The target is a methyltransferase domain-containing protein from Micrococcales.

Target sequence: MESIRRDRLESFVSLLKSEGRHGVLGLDCGAGMDGLQFVQSGIHFTGVDLSEESIHAARARGLEASVAGPESLPFADAAFSSIWAVDALSGLPPEQWDDVVRELGRVAEPGAPIAVVLPVPDPRGEGESRHDGFTVLRSPA

Starting minibinder sequence: LRINIDDIEEGDRAYLHVRVLRPGEGLVFEAEQPVTGMPPEARRPVAFIIARVLRVLLARSEEEPVEVDYRPVRR

This is the structural model for those sequences.
């Protein structure tokens, strides 16, 4: 699971570089594990998370990060050339997805890639989902 | 806005082929969502989650008509 996440992050970085995109917004950045990988790859990282403790840890690692919820981001329209939001919809009920997705579209530059994991229904009912919904969306041009 | 999702099996892989078309503009989004190993009956809910997210992201207003066409894998 962690190696798949690293592979996908590396793939996303390659996409960004191929399109000349130099920055990423990371939603639910936690203590900054993904953020460090972006920075080490030469991508400017801005993170948000609801946990003040997580943001403190991310900042201690030298990352730009702030406390914010994904449904009301403290950024201007079209502020980011890409978005890494793989954890943004996890655990949210469907009625909350729309507000989050709308904010991602708002803060993304036109055409910007947005990496998400779409929640996969568990047909067996008991957390046995091994299928991930990783998808790279694009903000409207 | 027309969201077409085809469930494709090729060799040992399966994926949802997602295409979004807008009248007058043509194809405005295309992606493949892996579903390898997922039972076919579980793939339909995934397709509709994708369609919901794409409607929110790509529709220009709440009043823009959105049509979703899902084609399951053939047996």
């Amino acid at each position: 699971m962690e190696s798949i996440r690293r592979d996908r992050l590396e793939s996303f970085v390659s996409l960004l570089k191929s399109e000349g995109r130099h920055g990423v917004l990371g939603l639910d950045c936690g203590a900054g594990m993904d953020g460090l990988q972006f920075v080490q790859s030469g991508i400017h990282f801005t993170g948000v998370d609801l946990s003040e403790e997580s943001i403190h840890a991310a900042r201690a690692r030298g990352l730009e990060a702030s406390v914010a919820g994904p449904e009301s981001l403290p950024f201007a329209d079209a502020a980011f050339s890409s978005i890494w939001a793989v954890d943004a919809l996890s655990g949210l009920p469907p009625e909350q997805w729309d507000d989050v997705v709308r904010e991602l579209g708002r803060v993304a530059e036109p055409g910007a890639p947005i990496a998400v994991v779409l929640p996969v229904p568990d047909p067996r009912g008991e957390g046995e989902s091994r299928h991930d919904g990783f998808t790279v969306l694009r903000s409207p041009a | 806005l027309r969201i077409n999702i085809d469930d494709i099996e090729e060799g040992d892989r399966a994926y949802l082929h997602v295409r979004v078309l807008r009248p007058g503009e043509g194809l405005v989004f295309e992606a493949e969502q892996p579903v390898t190993g997922m039972p076919p009956e579980a793939r339909r809910p995934v397709a509709f989650i994708i369609a919901r997210v794409l409607r929110v992201l790509l529709a220009r207003s709440e009043e823009e008509p959105v049509e979703v066409d899902y084609r399951p894998v053939r047996r």

All structures and binding outcomes here are computed predictions, not measurements.

Problem. The first trial makes Thr36Gln in a binder loop, where the threonine's backbone hydrogen-bonds to target His131. Is the variant a stronger or a weaker binder than the starting design, our parent sequence?

Solution. Neither; it is predicted to bind equivalently, so we keep the parent sequence. Gln36 rests against target His131 instead of forming the hydrogen bond, perhaps trading one modest interaction for another.

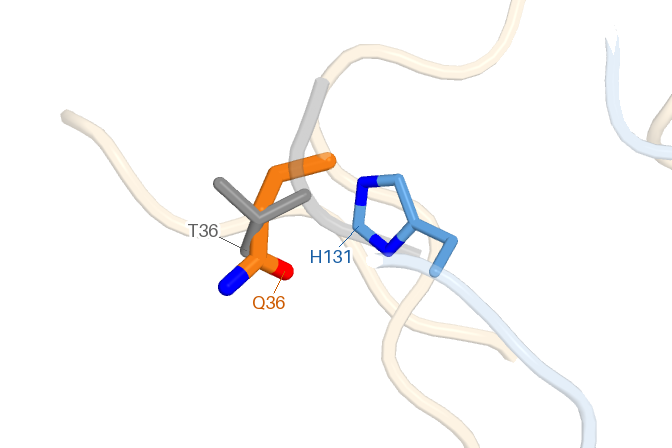
Thr36Gln beside target His131, with the old side chain in gray, the new one in orange and the target in blue. The close-ups each come from a single predicted structure, whose polar contacts are dashed; some don't hold up in repeat predictions, and the text doesn't count them.

Problem. Arg52, on the binder's helix, lies against target Pro94, hydrogen-bonds to its backbone and forms a salt bridge with target Asp98. Does Arg52Ile cost us anything in binding?

Solution. Yes, a great deal of predicted binding is lost, and the variant cannot be placed reliably on the target. Isoleucine's short, uncharged side chain can supply neither polar interaction, which is the likely reason.

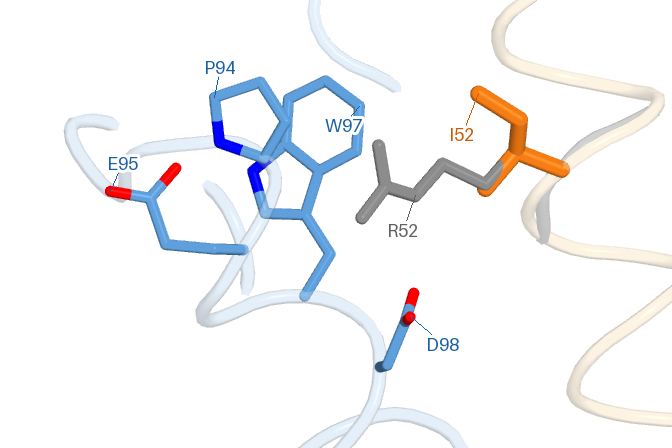
Arg52Ile laid onto the parent sequence's pose, near target Pro94, Trp97 and Asp98.

Problem. Farther along the helix, binder Leu57 touches target Val101, Leu137 and Pro140. Would Leu57Tyr make the binder better?

Solution. Probably not; the prediction looks worse. No dependable bound arrangement emerges, so we can only infer that a rigid ring with a polar tip fits this hydrophobic spot less well than leucine.

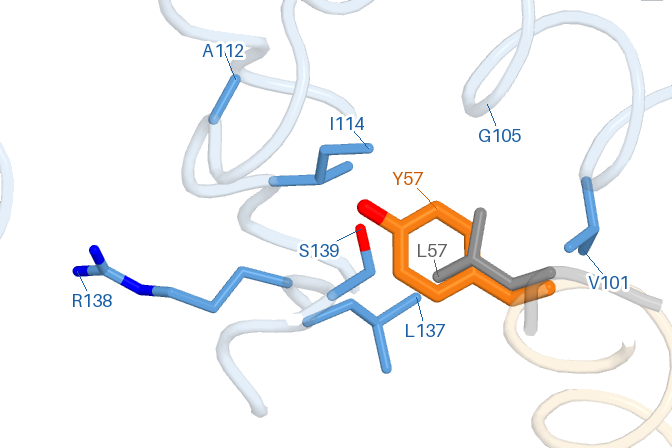
Leu57Tyr among target residues including Val101, Gly105, Ile114 and Leu137.

Problem. Pro39 sits in a binder loop and makes no lasting contact with the target. Could you assess whether Pro39Ile gives a better or a worse binder?

Solution. Neither; predicted binding stays comparable. Isoleucine also finds no consistent partner, and a hydrophobic side chain presumably adds little when it has nothing to bury itself against.

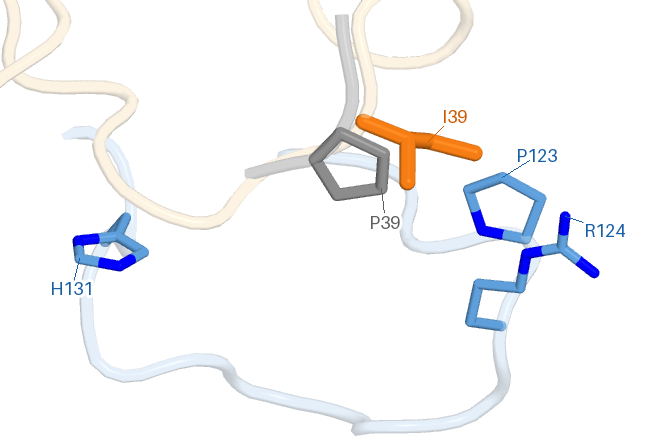
Pro39Ile with target Pro123, Arg124 and His131.

Problem. Binder Val56 nestles against Asp98, Val101 and Arg102 of the target, helix against helix. Which better describes Val56Asn: stronger than the parent sequence, or weaker?

Solution. Weaker, by prediction, and its placement on the target is uncertain. Asparagine is close to valine in size, so polarity is the likely trouble: burying an amide is costly unless it finds hydrogen-bond partners.

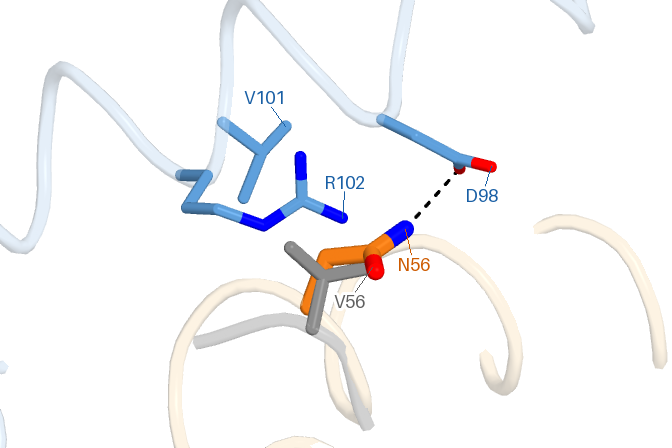
Val56Asn with target Asp98, Val101 and Arg102.

Problem. Val56Phe puts an aromatic ring where the binder's valine meets target Asp98, Val101 and Arg102. Do we pay for this mutation in binding?

Solution. Yes, the computed loss is large, and no convincing complex forms. Hydrophobicity alone is apparently not enough, and the ring may be too bulky for the space between the helices.

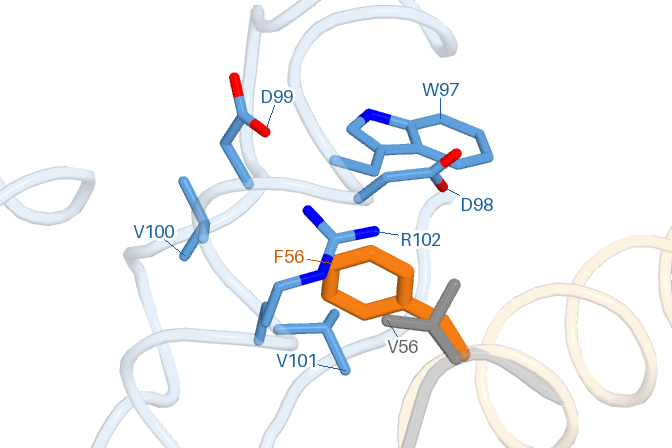
Val56Phe superimposed on the parent sequence's pose, near target Asp98, Val101 and Arg102.

Problem. We return to binder Thr36 and its backbone hydrogen bond to target His131. Would Thr36Glu, which adds a negative charge, improve the binder?

Solution. Probably not; predicted binding looks unchanged. Glu36 only grazes the histidine. Since glutamine also gives up the hydrogen bond without penalty, that bond seems to contribute little.

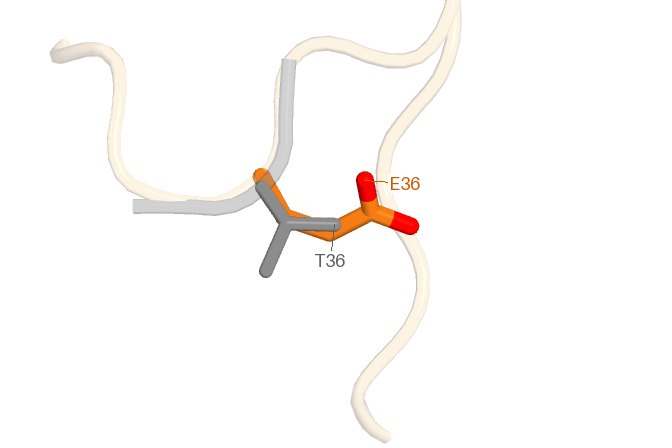
Thr36Glu, with no target residue close enough to be drawn.

Problem. Val56Met offers a flexible side chain in place of the binder valine that touches target Asp98, Val101 and Arg102. Would you judge the result a better or a worse binder?

Solution. A far worse binder in the prediction, with no trustworthy placement. Taken with asparagine and phenylalanine, methionine suggests that this site needs a side chain both compact and nonpolar, and that flexibility does not make up for extra length.

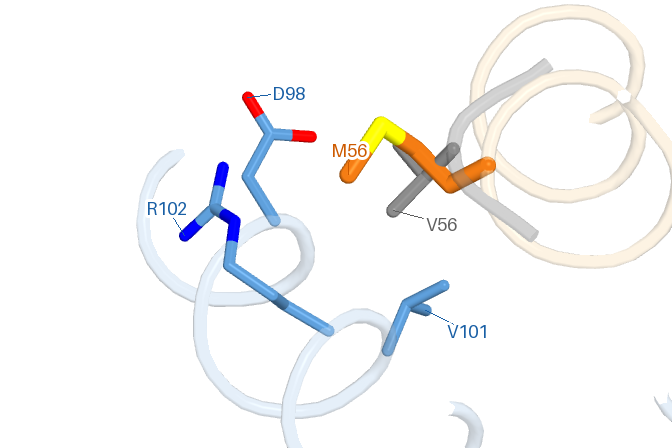
Val56Met with target Asp98, Val101 and Arg102.

Problem. Toward the end of the binder's helix, Leu58 leans on target Pro140. Is Leu58Tyr stronger or weaker than the parent sequence?

Solution. It is predicted to be stronger, and becomes the new parent sequence. Tyr58 keeps the proline contact and adds a hydrogen bond to the backbone of target Arg138, although binder Arg52 loses its packing against target Pro94. Tyrosine probably helps by doing two jobs, offering a flat ring to the proline and a hydroxyl to the backbone.

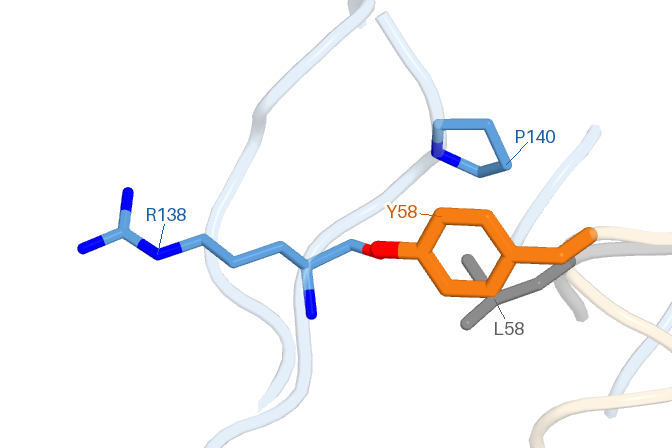
Leu58Tyr with target Arg138 and Pro140.

Problem. With Tyr58 in place, binder Arg52 lies against target Trp97, still bonded to the target's Pro94 backbone and paired with its Asp98. Does Arg52Ile cost us anything in this setting?

Solution. Yes, predicted binding again falls steeply, leaving no well-defined complex. Whatever the tyrosine adds, it does not appear to compensate for the arginine's interactions.

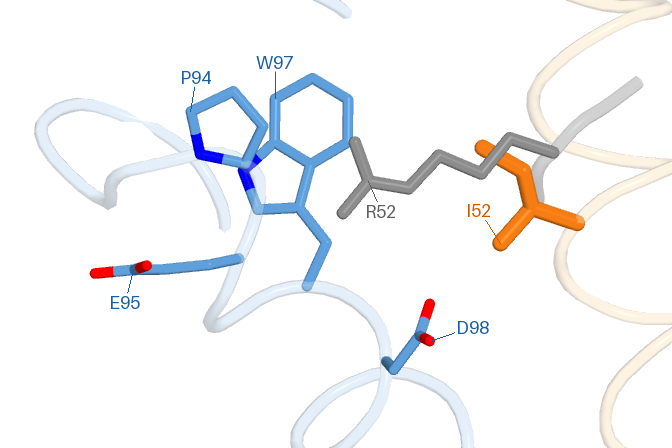
Arg52Ile with target Pro94, Glu95, Trp97 and Asp98.

Problem. Leucine generally suits a helix better than isoleucine does. Would Arg52Leu, replacing the same binder arginine beside target Pro94, Trp97 and Asp98, make the binder better?

Solution. Probably not; it looks far worse in the prediction, and where it would sit is unclear. This points to the missing charge, reach and hydrogen bonding, more than to helix preference, as the cause.

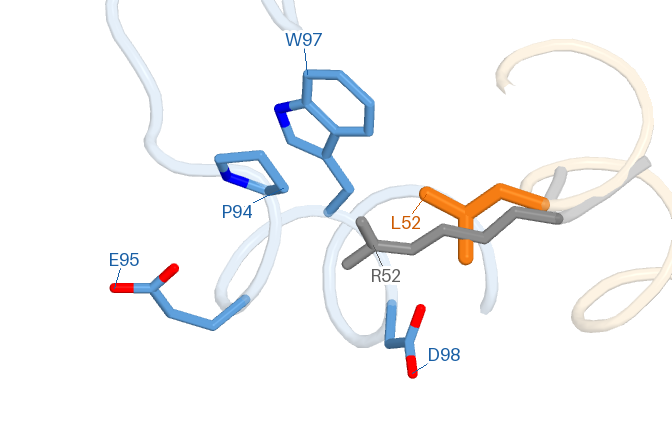
Arg52Leu with target Pro94, Glu95, Trp97 and Asp98.

Problem. Arg52Met gives the binder a long, unbranched, neutral side chain where arginine engages target Pro94, Trp97 and Asp98. Could you say whether this makes a better or a worse binder?

Solution. A worse binder, though the computed drop is smaller than with isoleucine or leucine. Met52 keeps the contact with target Trp97 but neither polar interaction. It plausibly imitates arginine's hydrocarbon stem while lacking the charged tip.

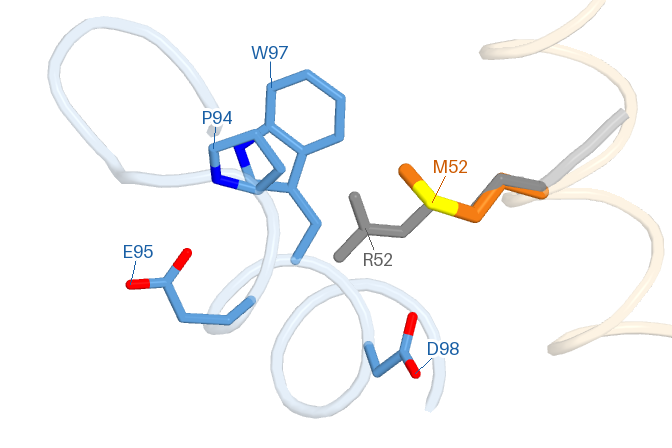
Arg52Met with target Pro94, Glu95, Trp97 and Asp98.

Problem. Earlier in the helix, binder Val46 just brushes Val120 and Pro121 in a target loop. Which better describes Val46Phe: stronger than the parent sequence, or weaker?

Solution. Much stronger, by prediction, and we carry it forward alongside Tyr58. Phe46 reaches target Leu118, Val120 and Gly133. Nearby, binder Gln33 gains a hydrogen bond to the backbone of target Phe134 and packing against target Thr135, while binder Met38 meets target Val120. The ring likely fills a hydrophobic hollow that valine leaves empty, helping its neighbors settle in.

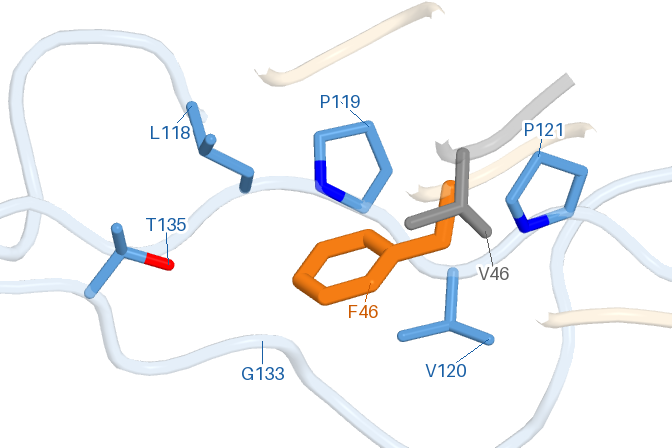
Val46Phe among target residues including Leu118, Val120, Pro121 and Gly133.

Problem. Next door, binder Pro45 rests on target Pro121. Does Pro45Ala sacrifice any binding?

Solution. No, modelled binding holds, but without a gain the parent sequence stays. Ala45 touches the same target proline, and binder Met38 picks up a contact with target His131. A small nonpolar surface seems sufficient here.

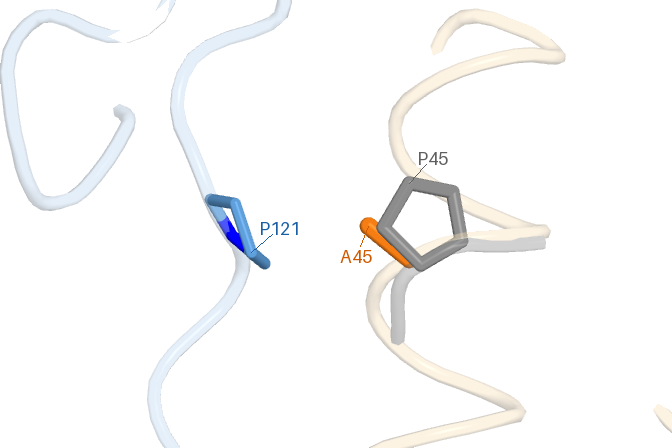
Pro45Ala with target Pro121.

Problem. Gly37, in a binder loop, makes only glancing contact with target His131. Would Gly37Ala give us a better binder?

Solution. Probably not; the prediction looks unchanged. The Ala37 backbone hydrogen-bonds to the histidine. Binder Phe46 also gains contact with target Pro119, and target Trp97 gains binder Val53 as a packing partner while losing Arg52. The added contacts bring no evident benefit, so contacts alone do not explain this result.

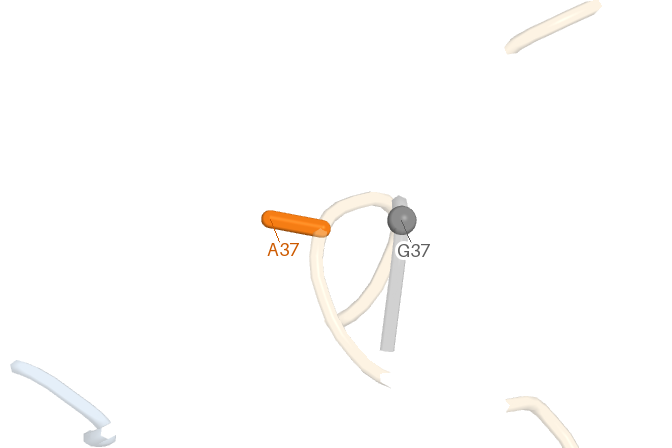
Gly37Ala, with no target residue near enough to appear.

Problem. Phe29, on a binder strand, lies across Leu137 and Arg138 of a target strand. How would you assess Phe29Gly, which removes the side chain: better or worse?

Solution. Neither; computed binding stays comparable, and we keep Phe29. Glycine has no stable target contact, but binder Val28 and Gln33 gain hydrogen bonds to the backbones of target Ala141 and Val136 respectively, and binder Ile50 meets target Thr135. These may offset the missing ring and other losses, including the hydrogen bond from binder Gln33 to target Thr135.

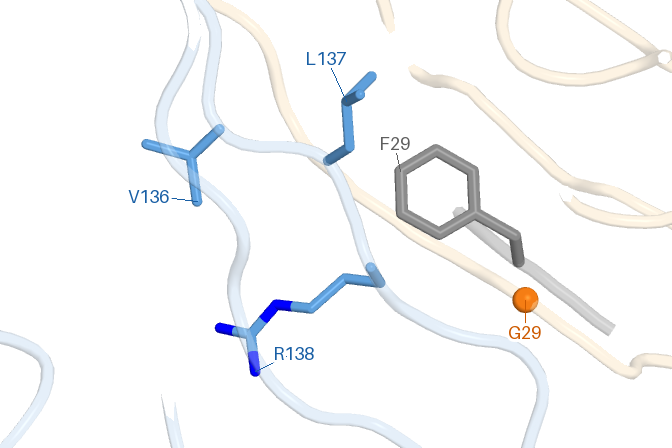
Phe29Gly with target Val136, Leu137 and Arg138.

Problem. Binder Phe46 sits against target Leu118, Val120 and Gly133. Is Phe46Thr a stronger or a weaker binder than the parent sequence?

Solution. A weaker one is predicted. Thr46 merely skims target Val120 and Pro121, as valine does. Binder Ile50 takes over from Ile49 against target Leu118, while binder Gln33 and Glu41 lose their packing against target Thr135 and Pro123 respectively. Both small residues tried at position 46 seem unable to fill the hollow.

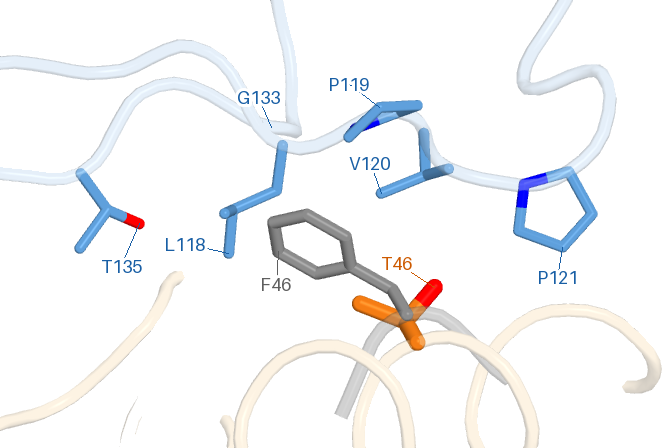
Phe46Thr among target residues including Leu118, Val120, Pro121 and Gly133.

Problem. One helical turn from Phe46, binder Ile49 touches target Trp97, Leu118, Pro119 and Pro121. Does Ile49Ala cost us anything in binding?

Solution. No, it gains predicted binding, and the mutation is kept. Ala49 still touches target Trp97 and Leu118. Target His131 gains a hydrogen bond with the backbone of binder Pro34 and contact with binder Met38, and binder Glu41 forms a salt bridge with target Arg124. In exchange, binder Gln33 loses its hydrogen bond to target Thr135, and binder Leu57 its contact with target Leu137. The smaller side chain may let the binder seat more closely against the target's loops.

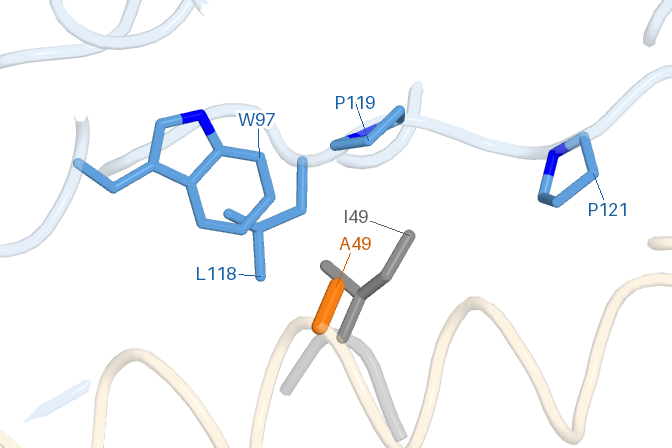
Ile49Ala with target Trp97, Leu118, Pro119 and Pro121.

The best design overall is Val46Phe+Ile49Ala+Leu58Tyr, which has a confidently modelled interface and is predicted to bind far better than the start.

Final sequence: LRINIDDIEEGDRAYLHVRVLRPGEGLVFEAEQPVTGMPPEARRPFAFAIARVLRVLYARSEEEPVEVDYRPVRR

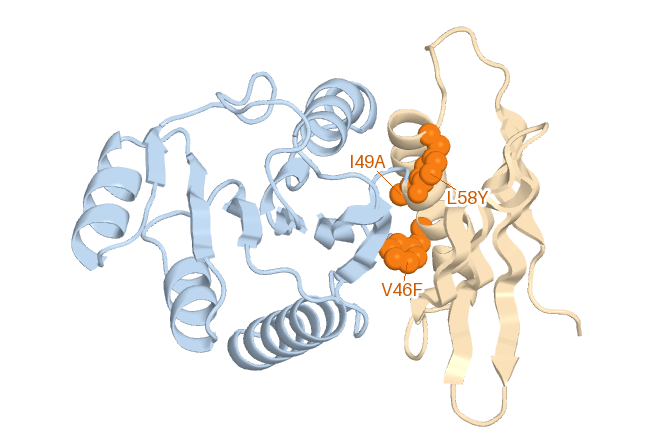
The whole final complex, with the target in pale blue, the binder in pale orange and the side chains of Val46Phe+Ile49Ala+Leu58Tyr as orange spheres.

What, then, does this target want from a binder? The predictions favor a helix whose side chains are each sized to their site. Binder position 46 does best with a large hydrophobic ring against target Leu118, Val120 and Gly133, and with that ring present, position 49 prefers alanine to isoleucine. Beside target Val101, they favor a compact, nonpolar valine at binder position 56 and leucine at 57. Two binder residues combine packing with polar bonds: Arg52, at target Pro94, Trp97 and Asp98, and Tyr58, at target Pro140 and the Arg138 backbone.

The predictions argue against neutral hydrophobic replacements for binder Arg52, polar or larger residues at 56, tyrosine at 57 and small side chains at 46. Binder positions 29, 36, 37, 39 and 45 tolerate the mutations tried, but none of those is expected to improve binding.